# Reading a minibinder interface on a YbhB/YbcL protein

The target is a YbhB/YbcL family Raf kinase inhibitor-like protein from the bacterial candidate phyla. The site on it combines a helix bearing acidic side chains with neighbouring strands that mix aromatic, aliphatic and charged residues.

Target sequence: MIIGSTGFENEGYIPSKYTCDGEGEVPTITVLEPPEETKSFVLIVEDPDAPAGLWIHWMVWNIRPSGNITSKSSIESSVVGKNSSGNREWDPICPPNGEHRYFFKIYALDKMIDTDPEKTTIQILEGVIEKHIIGYAELVGRYKREF

Starting minibinder, 88 residues: DEEIRDLVRAQFRARRYAREGDADSAAEVMNEFLRKYGDKIPKSSPSGGQSFSAQVERAFEELFRVFEEEGLDASRLREAYEEYLRRR

Here is the predicted structure of the unmutated complex.
């Protein structure tokens, strides 16, 4: 299973259009060669370099298998959990200082999951999906603000 | 790949033990993983996605952070990490 983006390569710099220095658009994320039995994806976007600790930019589950998993239609038919700001949405990339790493983590599951997006923490989601994971891939982007 | 899937499952289990205050079980999850996959960890990153070795390294990094947050004794986890370093 291979994860990619049309906007940046693995270990590359994230374009400003996905950040607070631009439009804050949802990044394009593509998946190639998922396991044949894949029923859904989970996408978690996180920053481990944030000063407050691990920052969750996006937490999305029940994404149906497709090439572009972050298309408007893919996200509208999925479930969006709370980011670290407490909102059920994409939190645009906006590091307060220095260069941060942004991990786009994708999990292929053998089922759809049923968990309340208003109450699901990252720890709860990990517990719900652990035994259903049949594939994993990650894409790393970097960004620093130029003031 | 089976190694990557099993690493992710091990990470989730180990973090869960750590959040429950069970440092020894958390470290043992990582030891069990290394007993099964330690000889398969490549020394360099392949092109494309992150390498298996880089993902193992980050798995330990993240688990040490949880140990620090929970105030746990990391001596057994450090022993597991030193074993990882010997195998890569």
């Amino acid at each position: 299973m291979i994860i990619g983006s049309t906007g940046f390569e693995n270990e590359g710099y994230i374009p400003s259009k996905y950040t607070c220095d631009g439009e804050g658009e949802v990044p394009t994320i593509t998946v190639l060669e998922p396991p044949e039995e894949t029923k859904s994806f989970v996408l978690i976007v996180e920053d481990p370099d944030a000063p407050a600790g691990l920052w969750i930019h996006w937490m999305v589950w029940n994404i149906r298998p497709s090439g572009n998993i972050t298309s408007k239609s893919s996200i509208e038919s999925s479930v969006v959990g709370k980011n670290s700001s407490g909102n059920r949405e994409w939190d645009p990339i906006c590091p307060p200082n220095g260069e941060h790493r942004y991990f786009f983590k994708i999990y292929a599951l053998d089922k759809m999951i049923d968990t309340d997006p208003e109450k699901t923490t990252i720890q709860i989601l990990e517990g719900v999906i652990e035994k259903h994971i049949i594939g994993y891939a990650e894409l790393v982007g970097r960004y620093k603000r130029e003031f | 790949d089976e190694e990557i899937r099993d690493l992710v499952r091990a990470q989730f289990r180990a973090r869960r033990y750590a959040r429950e205050g069970d440092a020894d079980s958390a470290a043992e999850v990582m030891n069990e993983f290394l007993r099964k996959y330690g000889d398969k960890i490549p020394k360099s990153s392949p092109s494309g996605g992150q390498s298996f070795s880089a993902q193992v390294e980050r798995a330990f990094e993240e688990l040490f952070r949880v140990f620090e947050e929970e105030g746990l004794d990391a001596s057994r986890l450090r022993e597991a990490y030193e074993e990882y370093l010997r195998r890569r």

The binder's helix 1 lies against target E126, E130, I133, Y107 and Y136, while its helix 3 meets target R101, F103, K105 and E138. All structures and binding effects here come from a prediction model, not from laboratory measurement.

Each mutant is made from, and compared with, the best design so far, called the incumbent. Target residues are labelled as such, and all others belong to the binder.

## The start of helix 3 and the face of helix 1

Does A54R do anything to binding at all?

Prediction: Not really, and the incumbent stays. A54 has no steady partner, and the longer arginine only grazes target E11, apparently too little for their opposite charges to matter.

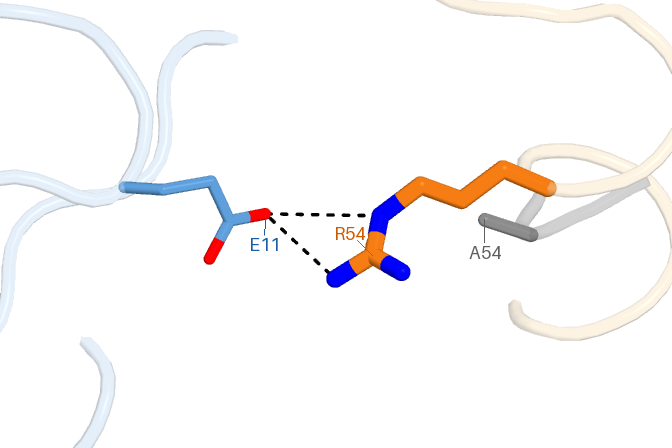
A54R near target E11, with the old side chain gray, the new one orange and target residues blue. In every panel, a dashed line is a polar contact in that particular model; only those that persist from model to model count as bonds in the text.

What does V8F do to binding?

Prediction: It weakens binding greatly and is dropped. V8 rests on target Y107 and Y136, whereas phenylalanine lies on target G135 and Y136. The binder shifts, and I4 and R5 each lose packing. The ring is probably too bulky for a space that suits valine.

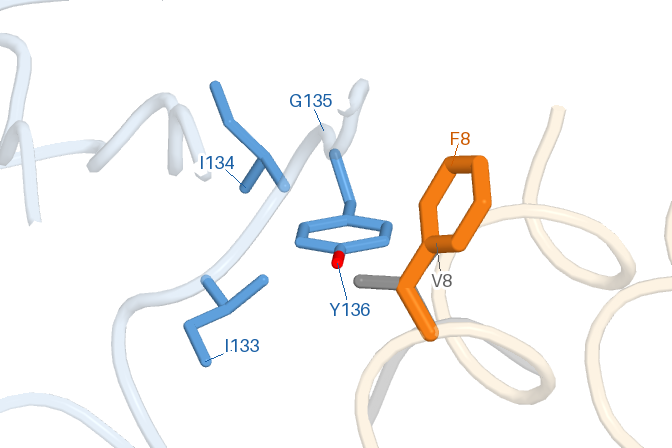
V8F with target I133, I134, G135 and Y136, the old binder overlaid on the new pose.

With R9L, would the binder hold the target more firmly?

Prediction: No, about as firmly as before, so R9 stays. Leucine cannot make arginine's hydrogen bonds to the backbone of target E130 and I133, but it still leans on target E130. Those bonds seem dispensable here.

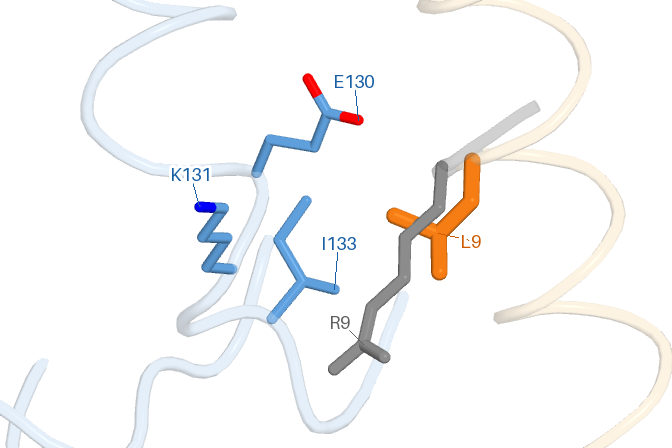
R9L beside target E130, K131 and I133.

Would you expect R15K+A54R to help the binder engage the target?

Prediction: Yes, it should help, and this mutant becomes the incumbent. K15 keeps the salt bridge that R15 makes with target E126, and R54 now forms one with target E11. Since A54R alone is neutral, the gain may come from the lysine or from the two substitutions working together.

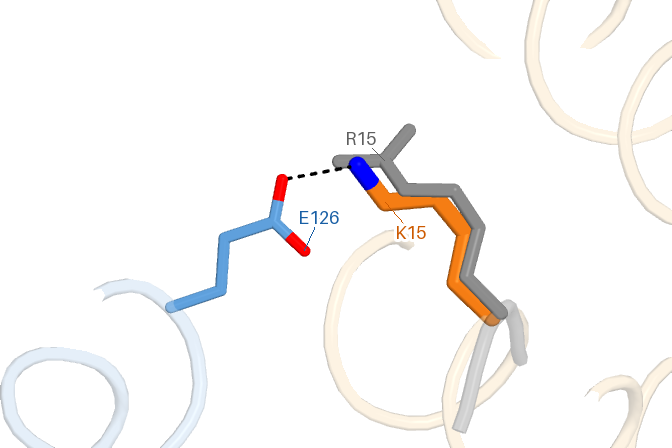
R15K beside target E126.

## The charged side of helix 3

Does E62R have any effect on binding?

Prediction: Yes, it weakens it, so E62 stays. Although glutamate sits near the like charges of target E46 and E126, it pairs with target K105. Arginine turns instead to target Y136 and E138, while Q50 and Q55 lose contacts there. The new salt bridge to target E138 may come at its neighbours' expense.

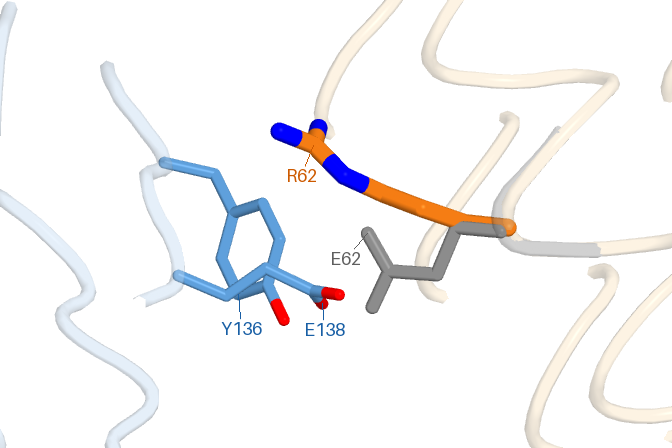
E62R with target Y136 and E138, the old binder overlaid on the new pose.

What does R58K do to binding?

Prediction: It weakens binding sharply and is discarded. R58 forms salt bridges with target E11 and E138 and lies against target F103. Lysine holds none of these, and the binder moves. Positive charge alone is evidently not what this position needs.

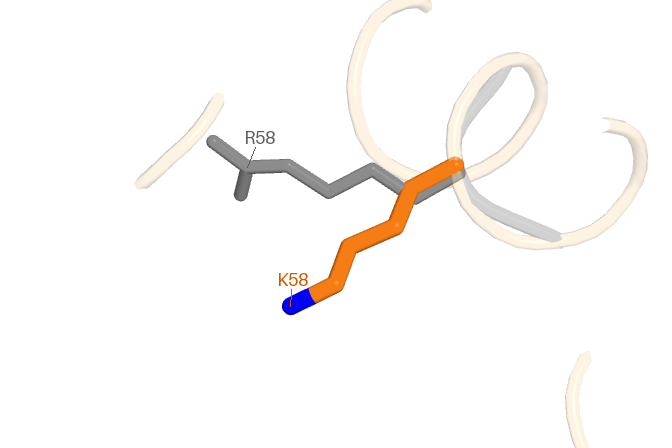
R58K, with the old binder overlaid on the new pose.

## The middle of helix 1

Would R9A give the binder a firmer hold?

Prediction: No, a looser one, and the incumbent stands. Alanine loses the hydrogen bonds to the backbone of target E130, K131 and I133 and scarcely reaches target E130. Leucine is tolerated without such bonds, so the missing bulk is the likelier cause.

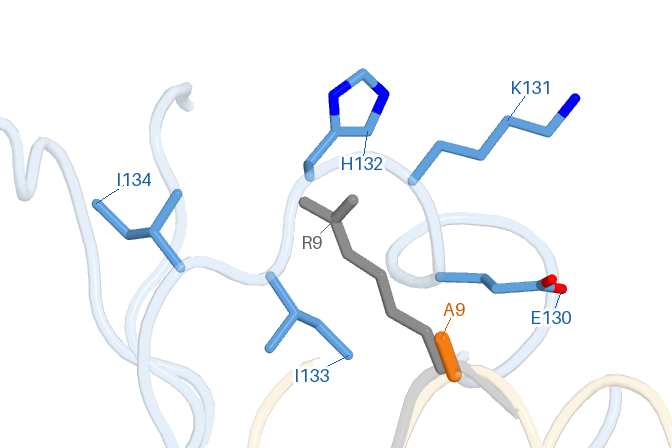
R9A beside target residues E130 through I134.

Would you expect F12Y to improve engagement?

Prediction: No, it should hinder it severely, so F12 stays. Phenylalanine nestles among target Y107, E126, I129, E130 and I133. Tyrosine touches only target E126, G127 and E130, and R16 and R19 lose their salt bridges. The added hydroxyl seems poorly suited to the hydrophobic part of this pocket.

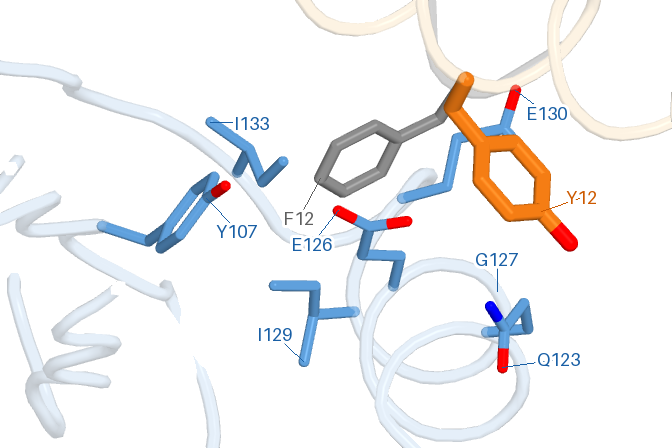
F12Y among target Y107, Q123, E126, G127, I129, E130 and I133.

## Helix 3 against the strands

Does E62K+R65K change binding at all?

Prediction: Yes, it weakens it greatly, and neither substitution is kept. Position 62 trades its salt bridge with target K105 for one with target E138, and position 65 loses a faint touch on target P48. The binder shifts, disturbing helix 1's packing. The charge reversal echoes E62R, but its share of the damage cannot be separated out.

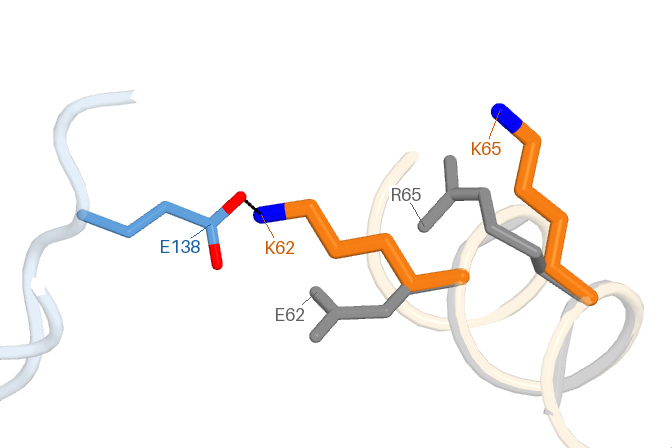
E62K+R65K with target E138, the old binder overlaid on the new pose.

What does Q55L do to binding?

Prediction: It strengthens binding, joining R15K and A54R in the incumbent. Glutamine lies against target Y136 and E138, while leucine here touches only the latter. A nonpolar, helix-favoring residue may suit this spot, but the contacts do not explain the gain.

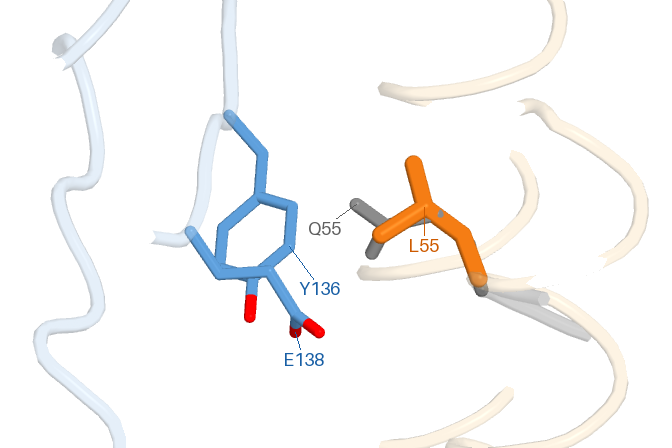
Q55L beside target Y136 and E138.

## Along helix 1 and across to helix 3

Would R9L make this incumbent hold on more firmly?

Prediction: No, about as firmly as before, and it is not adopted. Leucine again gives up the bonds to the target backbone while staying against target E130. R13 also loses its salt bridge to that glutamate, at no evident cost.

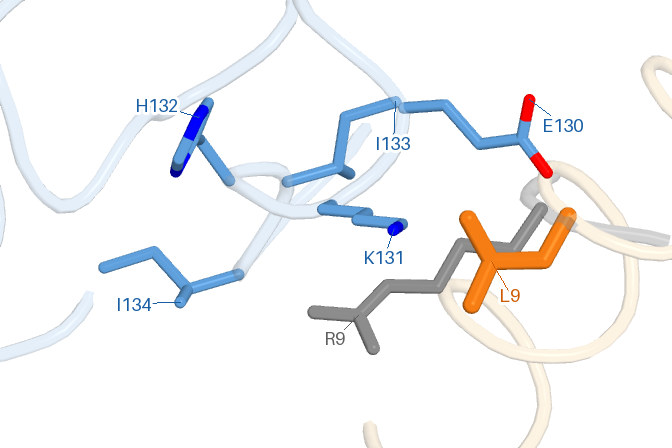
R9L beside target residues E130 through I134.

Would you expect R5A to help the binder engage?

Prediction: No, engagement seems unaffected, and R5 stays. Arginine touches target I133 and I134, and alanine keeps only the latter. R9 also loses some hydrogen bonds. The long side chain at position 5 appears to add little.

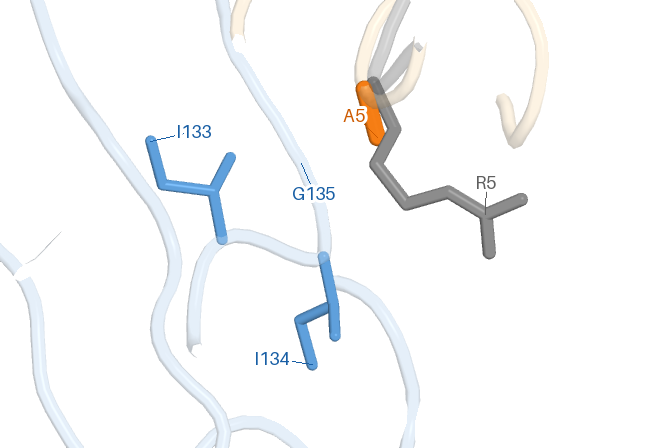
R5A beside target I133, I134 and G135.

Does F12Q+E61R do anything to binding?

Prediction: Yes, it weakens it drastically, and both substitutions are dropped. Q12 hydrogen-bonds to target Y107 but loses the ring's packing against target I129 and I133. R61 loses glutamate's salt bridge to target R101 and finds no replacement, and the binder changes position. Either loss could be responsible, or both.

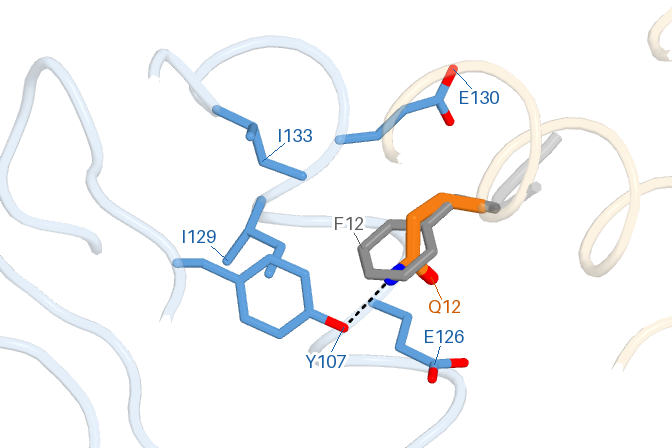
F12Q among target Y107, E126, I129, E130 and I133.

What does R9K+E61Y do to binding?

Prediction: It weakens binding, leaving the incumbent in place. K9 still rests on target E130 and I133 but makes no bonds to the backbone, and Y61 forfeits the pairing with target R101. Leucine's tolerance at position 9 casts suspicion on E61Y, though neither substitution is tested alone.

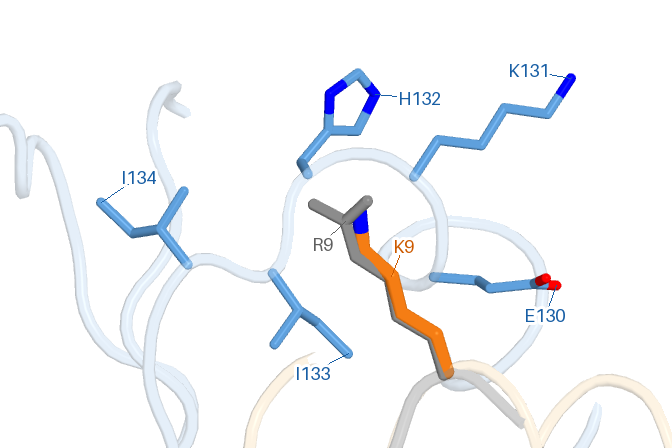
R9K beside target residues E130 through I134.

With R19I, would the binder grip more firmly?

Prediction: No, much as before, so R19 remains. Arginine lies against target Q123, which isoleucine merely brushes. This contact at the edge of the site probably carries little weight.

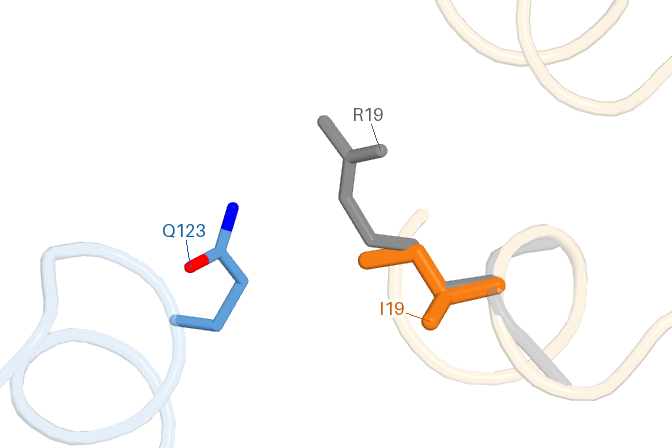
R19I beside target Q123.

## The inner faces of helices 3 and 1

Would you expect R58N to help the binder engage the target?

Prediction: Yes, it should help, and it enters the incumbent. Asparagine gives up the salt bridges to target E11 and E138, but stays against target F103 and hydrogen-bonds to target E138. Nearby, loop residue Q50 gains hydrogen bonds to target N10 and E11 and now pairs backbone to backbone with target E138. The shorter side chain may let the loop settle while preserving contacts that lysine loses.

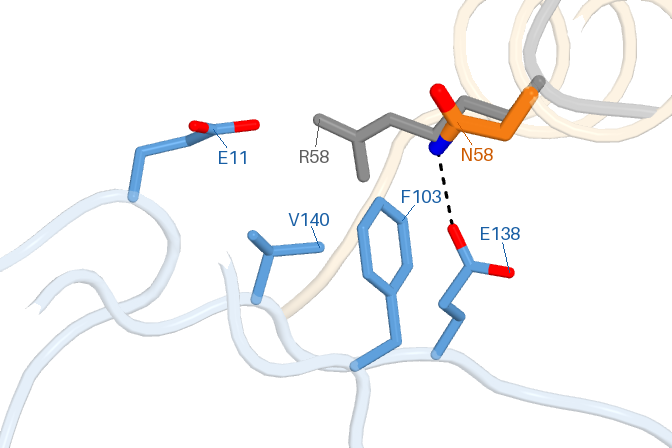
R58N with target E11, F103, E138 and V140.

Does F12Y affect binding in this incumbent?

Prediction: Yes, it weakens it and is not kept. This time tyrosine retains all of phenylalanine's neighbours and adds a hydrogen bond to target Y107, but Q50 loses bonds to target N10 and E138. Even when the ring stays seated, accommodating its hydroxyl seems to cost more than the new bond returns.

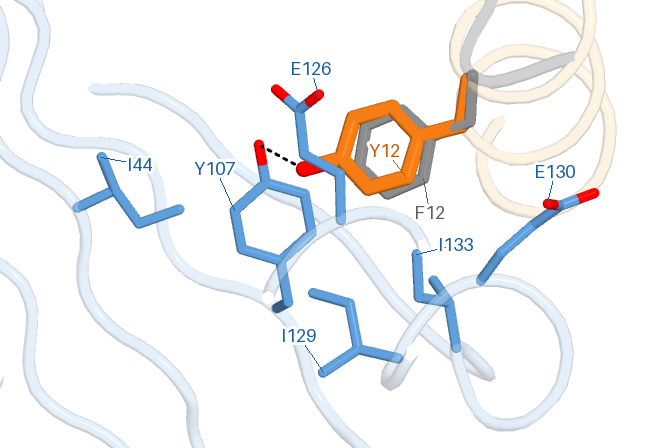
F12Y among target I44, Y107, E126, I129, E130 and I133.

What does R9L do to binding with N58 in place?

Prediction: Nothing notable; binding holds steady and R9 is retained. Leucine loses the backbone hydrogen bonds and the contact with target K131, but packing against target E130 again appears sufficient.

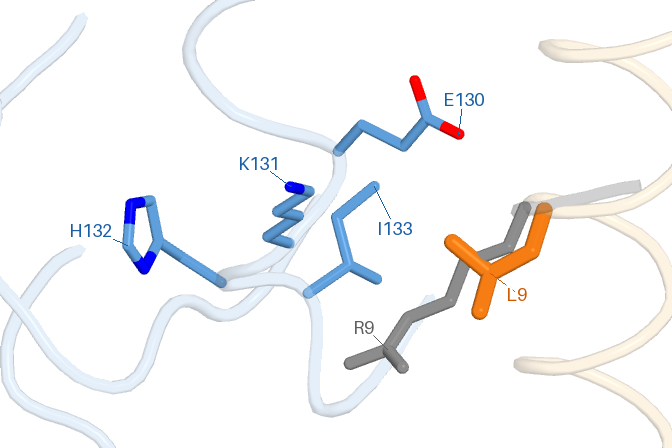
R9L beside target E130, K131, H132 and I133.

## What this target wants from a binder

The best design overall carries R15K+A54R+Q55L+R58N. It is predicted to bind far better than the starting design, with a confidently modelled interface.

Final sequence: DEEIRDLVRAQFRAKRYAREGDADSAAEVMNEFLRKYGDKIPKSSPSGGQSFSRLVENAFEELFRVFEEEGLDASRLREAYEEYLRRR

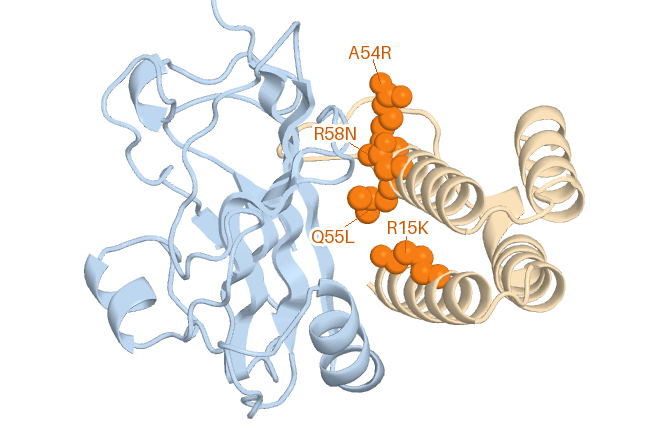
The final complex, with the target pale blue, the binder pale orange and side chains that differ from the start as orange spheres.

On helix 1, the predictions favor closely fitted nonpolar side chains: a compact valine at position 8 against target Y107 and Y136, and phenylalanine at 12 beside target Y107, I129 and I133. Position 9 seems to need enough bulk to rest on target E130, which arginine and leucine both supply. K15 and R16 complement target E126 and E130, while positions 5 and 19 tolerate the uncharged replacements tried.

On helix 3, the predictions favor leucine at 55 and asparagine at 58, with the Q50 loop hydrogen-bonded to the target alongside them. They also favor keeping glutamates at 61 and 62 opposite target R101 and K105, although the evidence for 61 comes only from paired substitutions.

The changes predicted to be worth avoiding are a large ring at 8, added polarity at 12, alanine at 9, lysine at 58 and positive charge at 62. Chemical resemblance is an unreliable guide here, so judge a substitution by the packing it preserves and by what happens to its neighbours.